# Recognizing a strand edge and its nonpolar flank on a SapC family protein

An exposed β-strand edge offers backbone hydrogen bonds to any strand that can line up with it, but a binder must also fit the side chains around it. On the target here, a putative SapC family protein from Streptomyces, such an edge lies beside a helix and a loop, forming a largely nonpolar surface with a charged rim. The binder is a 63-residue minibinder that meets it with four strands.

Target sequence: MTLPRTERHGAAQQLATLLGVEFPEAAVTYPIVFSQGPRGLTPCALLGLERGRNQYVTQNGEWRPHAYLPASVRAYPFFPVVEDDGEVRVHIDADYDGWSTVEGERLFEEDGSLTPLLTERVELLLECAREAMPTRDFVQELLRLDLLEQRTTTMARPGGATVGIGDIWVISEERLREIGADGSPADLLSLHLKGHLKLIHAHLVSLHNLTRLYGELFDG

Starting binder: MMWIIIDFPLPDGETVEPETEVVTFEGRKLTIFITPAEAWLEDEDGPGLKPVRRLRIELEDPN

Predicted complex (target, then binder):
């Protein structure tokens, strides 16, 4: 059994899920958006403006140098699911083909003990599992306060193909300002004390990365 | 107590001897129990109840 040597598995991803704790680092590199997933609205790094194309993965299957690598990408092929009883079951992508013993980095030593690589992966999965509920709580607060607005962006690229992404949500700066002016000051204080304002601002700043993503497509 | 279960498919003819590993994670005890088990999963031969190497991972409470 082996783990991926590169991020080639992400080459077709347009979105990567993010945990709230990742927002400050992710905001430097990615537009952070909210997208509907199987378990509800979920924060994501936007990886590309064309379906099936990740603008952060090179032709060699390597992630762009100096870009923060989302935890969900680092955890592949594993992804944790936190059950209601607190048990975490780790799912493995059924399409992952690295279960061969031919090449790649080993998961187990010859004596059956964990390699350092697998141990580090377990530690990553524990971190992901720990942060899942706080991230969900953040999104629920955004929904409760009606701070999310749906966006659809599309644009013709040079050469006539359409680019953009639909069915995403972003935080409305106008609605956020209205909480402070016309709404409940207690709600604004709660967002601050829970650390949610930090995440909101990281998200808003991250949207400036959209200009670069569009520019990269049009310059080519 | 937080715990994680990961089931690794076992190739034909491979066996698992039960063992326990202990490591430190963020100043806390992380105990990894490695056992043989069976799990419903999909592999190259399709879905079904299959032999696995089961890791049960328990993180010591912070207090």
């Amino acid at each position: 059994m082996t783990l991926p040597r590169t991020e080639r598995h992400g080459a077709a991803q347009q979105l990567a899920t993010l945990l709230g704790v990742e927002f400050p680092e992710a905001a430097v590199t990615y537009p952070i958006v909210f997208s509907q997933g199987p378990r509800g609205l979920t924060p994501c790094a936007l990886l590309g403006l064309e379906r099936g194309r990740n603008q952060y993965v090179t032709q060699n299957g390597e992630w762009r140098p100096h870009a923060y690598l989302p935890a969900s990408v680092r955890a592949y092929p594993f992804f944790p699911v936190v059950e209601d009883d607190g048990e975490v079951r780790v799912h493995i992508d059924a399409d992952y083909d690295g279960w061969s013993t031919v090449e790649g980095e080993r998961l187990f030593e010859e004596d059956g003990s964990l390699t350092p690589l697998l141990t580090e992966r377990v530690e990553l999965l524990l971190e992901c599992a720990r942060e899942a509920m706080p991230t969900r709580d953040f999104v629920q607060e955004l929904l409760r306060l009606d701070l999310l607005e749906q966006r659809t962006t599309t644009m013709a690229r040079p050469g006539g193909a359409t680019v953009g992404i639909g069915d995403i949500w972003v935080i409305s700066e106008e609605r956020l300002r209205e909480i402070g002016a016309d709404g409940s000051p207690a709600d604004l204080l709660s967002l601050h004390l829970k650390g949610h304002l930090k995440l909101i601002h990281a998200h808003l700043v991250s949207l400036h990365n959209l200009t670069r993503l569009y520019g990269e497509l049009f310059d080519g | 107590m937080m715990w994680i279960i990961i089931d690794f498919p076992l190739p034909d003819g491979e066996t698992v001897e039960p063992e326990t590993e202990v490591v430190t994670f963020e100043g806390r005890k992380l105990t990894i129990f490695i056992t043989p088990a069976e799990a419903w999963l999909e592999d190259e031969d399709g879905p079904g109840l299959k032999p696995v190497r089961r890791l049960r991972i328990e993180l010591e409470d912070p207090n």

All structures and binding effects described here are computed estimates, which only experiments could confirm. Each round alters the working design, the best variant so far, and is compared with it.

## 1. V23R

With V23R, the design is expected to be a stronger binder, and the change is kept. Val23, on the binder's second strand, has no steady partner, whereas arginine reaches Thr119 of the target helix, lying against it and forming a hydrogen bond. That polar reach probably explains the gain. Elsewhere, binder Ile57 picks up target Leu126, while binder Trp3 and Glu19 lose hydrogen bonds to target Glu87 and Ser113, respectively.

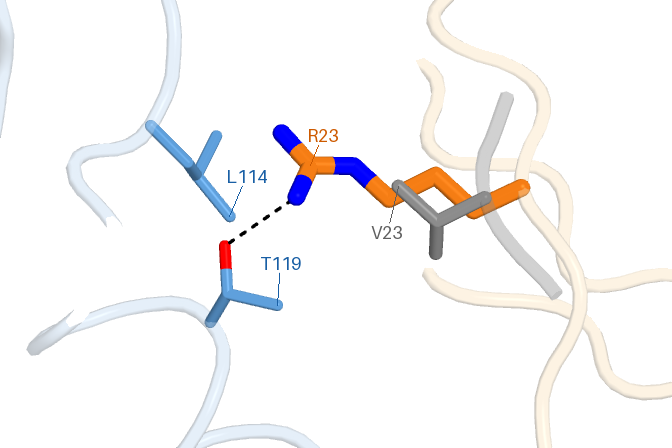
V23R beside target Leu114 and Thr119, with the old side chain gray, the new one orange and target residues blue. The close-ups each come from a single predicted structure, whose polar contacts are dashed; a bond that most other predictions lack is treated as absent in the text.

## 2. I4L

I4L is computed to be neutral and is not adopted. On the binder's first strand, which pairs with the target's edge, either isomer rests against target Val88, Val90, Leu125 and Leu126. This nonpolar patch seems indifferent to where the side chain branches.

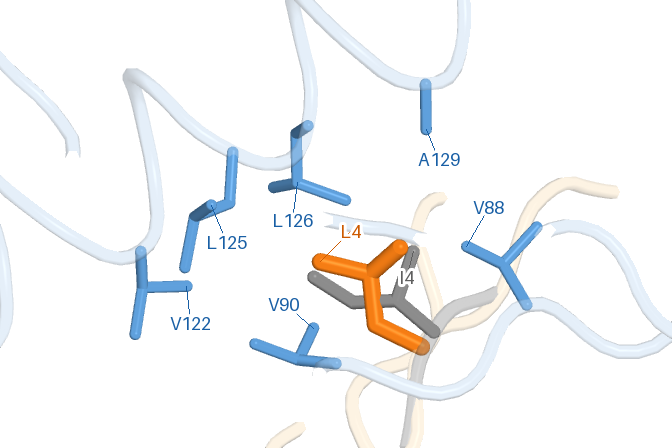
I4L among target Val88, Val90, Leu125 and Leu126.

## 3. I6V

By the model, I6V makes the design less likely to bind, so Ile6 stays. Both side chains reach from the first strand to target Phe78 and Val90, but valine is one carbon smaller and may fill the space less well. A salt bridge between binder Asp7 and target Arg89 also disappears.

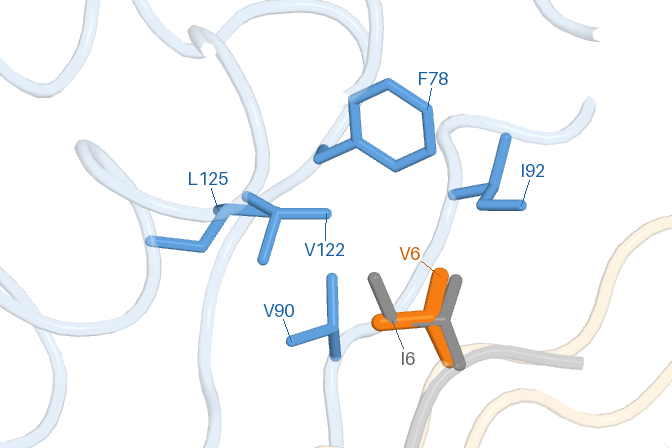
I6V near target Phe78, Val90 and Ile92.

## 4. W3V/I57A

W3V/I57A is computed to be favorable, and both changes enter the working design. On the first strand, bulky Trp3 only grazes the target, while valine sits against target Glu87 and makes a backbone hydrogen bond with Val88. On the fourth strand, Ile57 contacts target Val122 and Leu126, but alanine merely brushes Val122.

Nearby contacts rearrange: binder Leu55 trades target Phe108 for Leu118, and binder Glu21 loses its hydrogen bond to target Leu114. Better strand pairing may outweigh the losses, though neither change is tested alone.

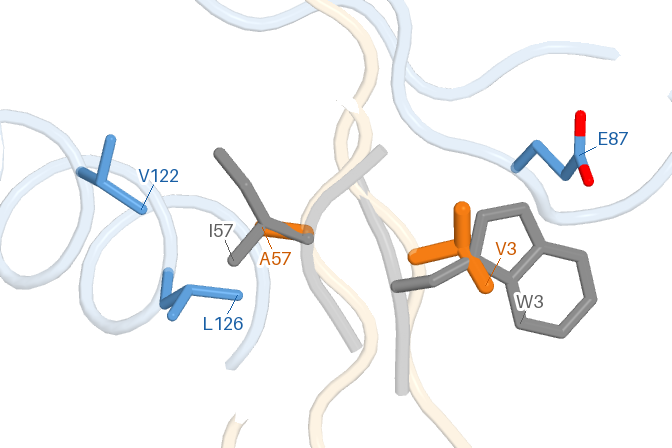
W3V/I57A with target Glu87, Val122 and Leu126.

## 5. F8Q/P9L

The F8Q/P9L variant is expected to be a far weaker binder and is dropped. In the working design, first-strand Phe8 nestles among target Met1, Phe78, Trp99, Leu107, Phe108 and Leu118, while its neighbor Pro9 only skims the surface. The variant cannot be placed reliably on the target, so its contacts are unknown. Putting a polar amide in place of a ring in so greasy a pocket is a plausible cause, but removing proline's backbone restraint could contribute.

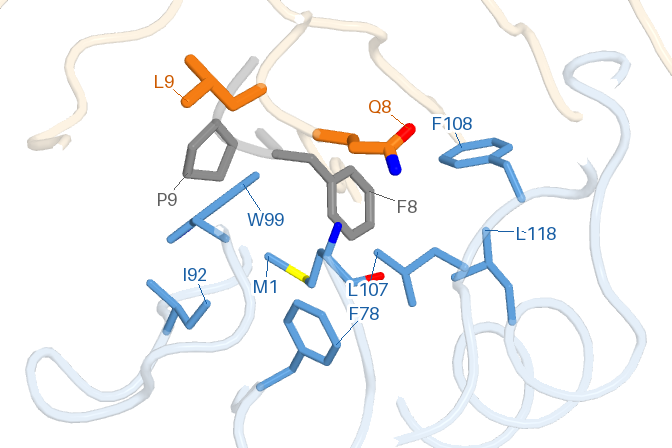
F8Q/P9L with target Met1, Phe78, Trp99, Leu107, Phe108 and Leu118.

## 6. I4L/E19L

With I4L/E19L the design is more likely to bind, by the model, and both changes are carried forward. Binder Leu4 keeps the nonpolar partners of isoleucine. On the second strand, Leu19 touches target Ser113 as glutamate does, but without a charge. Target Leu114 regains its backbone hydrogen bond with binder Glu21 and comes into contact with binder Leu55.

The neutral result for I4L in round 2 points toward E19L, although the background differs. Leucine may avoid the cost of stripping water from a carboxylate beside the target loop.

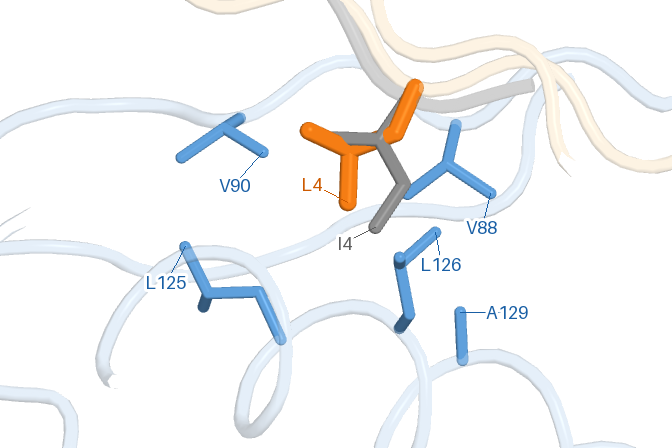
I4L against target Val88, Val90, Leu125, Leu126 and Ala129.

## 7. D7F/I34M

D7F/I34M is computed to be strongly unfavorable and is discarded. Beforehand, first-strand Asp7 lightly touches target Ile92, and third-strand Ile34 leans on target Leu114. Neither replacement finds a steady partner, and the binder shifts, losing contacts with target Thr119, Leu114 and Val122 through its Arg23, Ile32 and Leu55. Either change could be responsible.

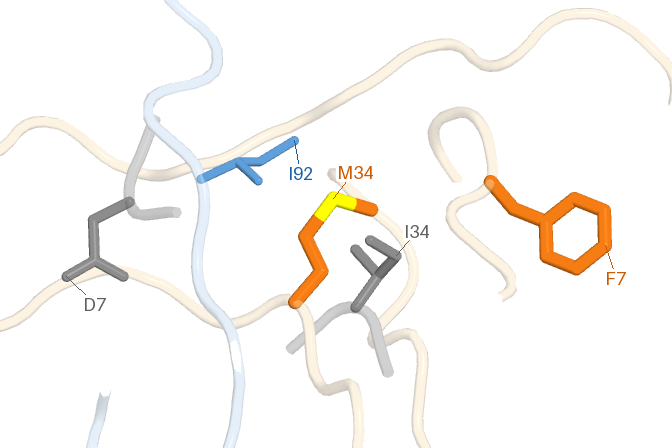
D7F/I34M near target Ile92, with the old binder laid onto the new pose.

## 8. I5V/E21Y

Predicted binding is about the same with I5V/E21Y, so the working design stands. Valine at binder position 5 preserves the backbone hydrogen bonds to target Val88 and Val90 and the contact with Arg89, as suits another β-branched residue. Second-strand Tyr21 retains the bond to the backbone of target Leu114 and adds contact with Ser113. Elsewhere, binder Asp7 regains its salt bridge while Ile34 leaves target Leu114, so small effects may cancel.

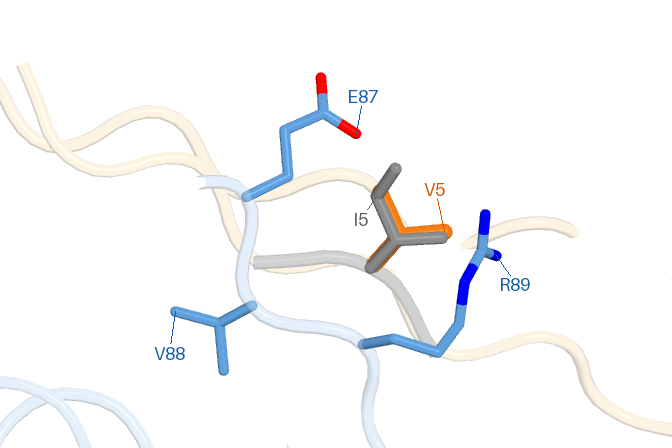
I5V alongside target Glu87, Val88 and Arg89.

## 9. L4F/I5F

By the model, L4F/I5F is far less likely to bind, and it is set aside. Binder Phe4 keeps leucine's partners and adds target Val122, while Phe5 keeps the backbone pairing but contacts target Glu87 instead of Arg89. Binder Val3 and Leu55 lose their respective contacts with Glu87 and Val122. The rings may crowd the paired strands and displace their neighbors, though their effects cannot be separated.

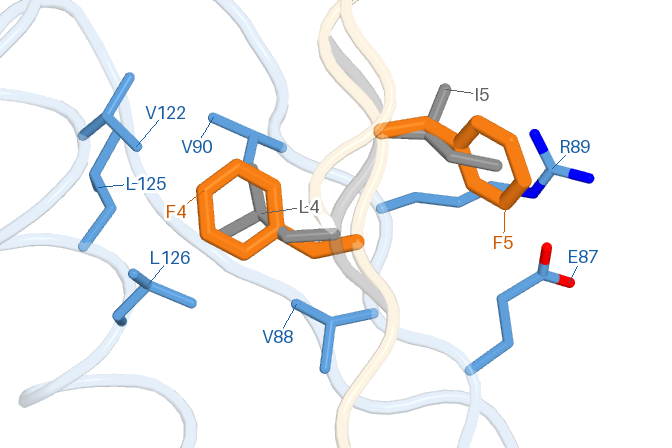
L4F/I5F with target Glu87 through Val90, Val122, Leu125 and Leu126.

## 10. L55I

L55I is expected to bind about as well as the working design and is not retained. This fourth-strand position stays on target Leu114 and exchanges Val122 for Phe108, apparently an even trade of nonpolar surface.

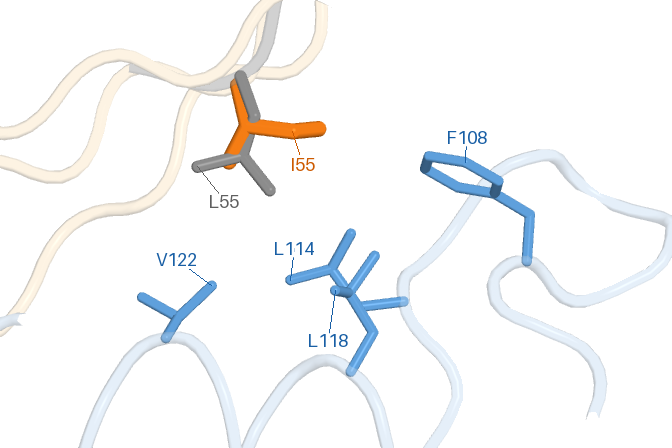
L55I among target Phe108, Leu114, Leu118 and Val122.

## 11. I6M/F8Y

A weaker binder is expected from I6M/F8Y, and neither first-strand change is kept. Met6 adds target Leu125 to isoleucine's partners, Phe78 and Val90, while Tyr8 occupies the same pocket as phenylalanine. The contacts do not explain the decline. Burying a hydroxyl or immobilizing a flexible methionine might each carry a cost.

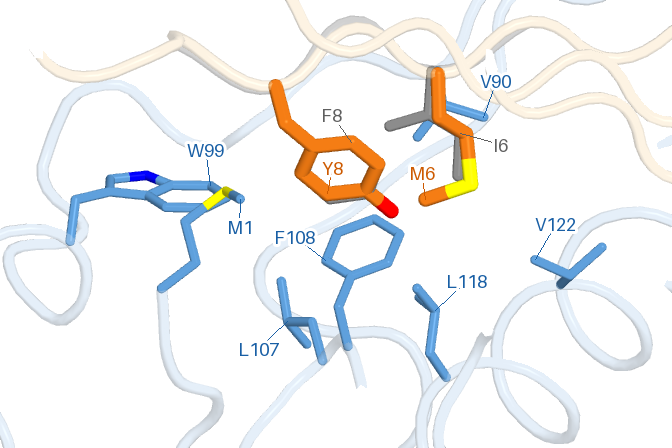
I6M/F8Y with target Met1, Val90, Leu107, Phe108 and Leu118.

## 12. E21L

The computed effect of E21L is neutral, and Glu21 remains. Leucine gives up the hydrogen bond to the backbone of target Leu114 and rests on Ser113 instead. That bond seems dispensable, perhaps because water competes for it.

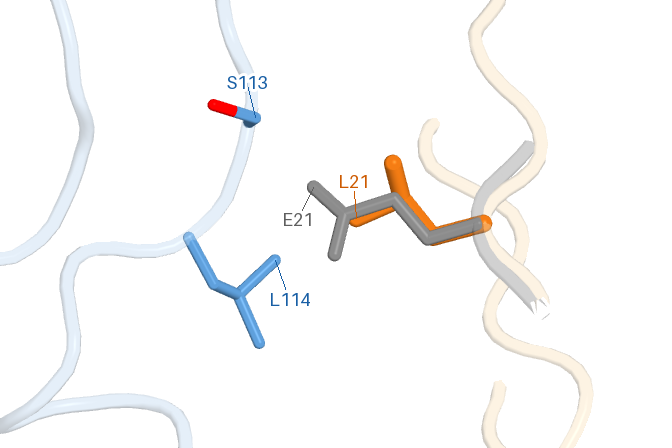
E21L beside target Ser113 and Leu114.

## 13. L19V

L19V leaves the design about as likely to bind, by the model, so Leu19 stays. Valine still meets Ser113 of the target loop and also touches Gly112. Either aliphatic side chain appears adequate here.

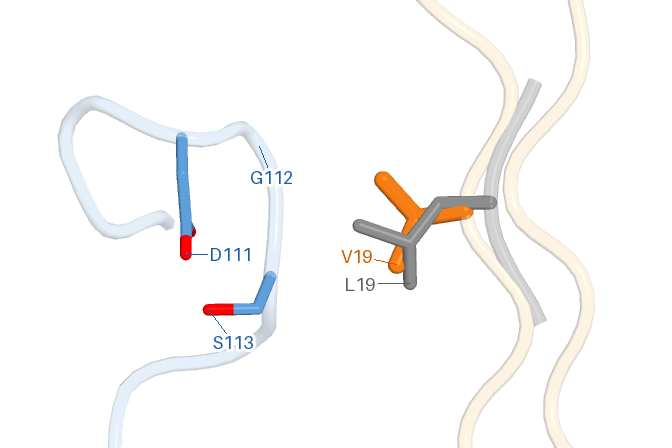
L19V next to target Asp111, Gly112 and Ser113.

## 14. M2F

M2F is computed to be unfavorable and is not adopted. At the start of the binder's first strand, Met2 lies along Leu126, Ala129 and Arg130 of the target helix. Phenylalanine keeps these partners and adds Val88, so lost contact is not the explanation. A flexible chain may follow the helix surface better than a rigid ring.

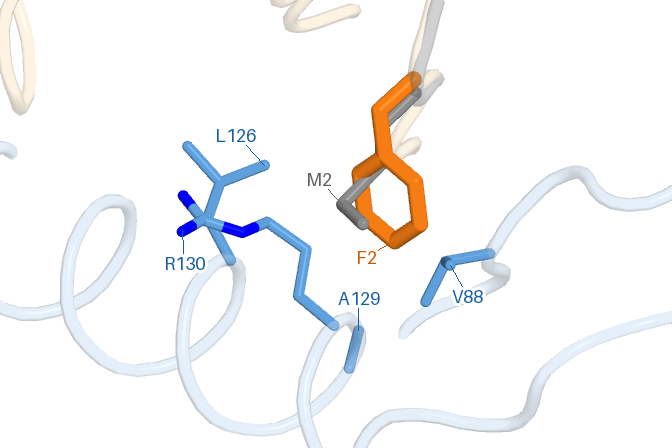
M2F against target Val88, Leu126, Ala129 and Arg130.

## 15. E14D/T35E

Modelled binding is essentially unchanged by E14D/T35E, and the pair is left out. Neither binder position, 14 in a loop or 35 on the third strand, holds a steady target contact before or after. A salt bridge from binder Arg56 to target Glu87 is lost without evident cost.

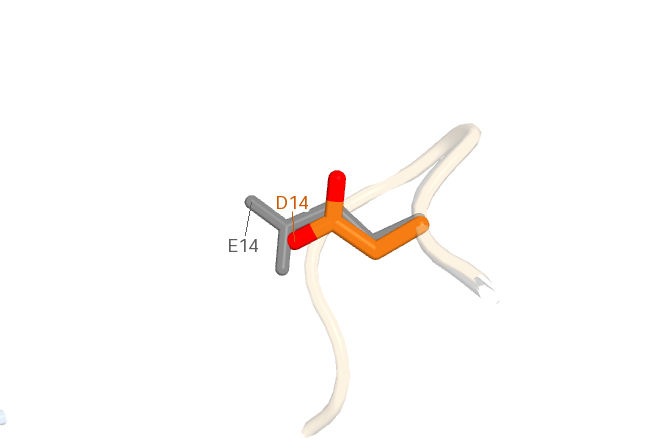
E14D, with no target residue close enough to be drawn.

## What the target asks of a binder

The best design overall comes from round 6 and carries W3V/I4L/E19L/V23R/I57A. It is expected to be a far stronger binder than the starting design, and its interface is predicted with confidence.

Final sequence: MMVLIIDFPLPDGETVEPLTEVRTFEGRKLTIFITPAEAWLEDEDGPGLKPVRRLRAELEDPN

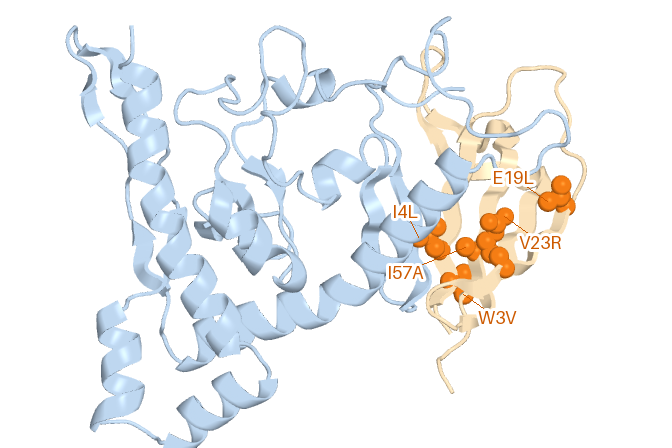
The whole final complex, with the target pale blue, the binder pale orange and side chains that differ from the start as orange spheres.

The predictions favor a first strand that pairs with target Val88 and Val90 through binder positions 3 and 5, where compact β-branched residues serve well. The alternating positions carry the nonpolar interface: flexible methionine at 2, leucine or isoleucine at 4, isoleucine at 6, and phenylalanine at 8 in the pocket around target Phe78 and Phe108.

Around that core, they favor arginine at binder position 23 to reach target Thr119, an aliphatic residue at 19, and branched nonpolar residues at 32, 34 and 55 against target Leu114. Binder position 21 tolerates varied chemistry, and 57 can be small, at least alongside Val3.

The predictions argue against shortening Ile6 or placing a ring at position 2. On the evidence of paired changes only, they also disfavor polar groups at 8, phenylalanines at both 4 and 5, and D7F with I34M. At this site, a side chain's fit appears to matter more than how many residues it touches.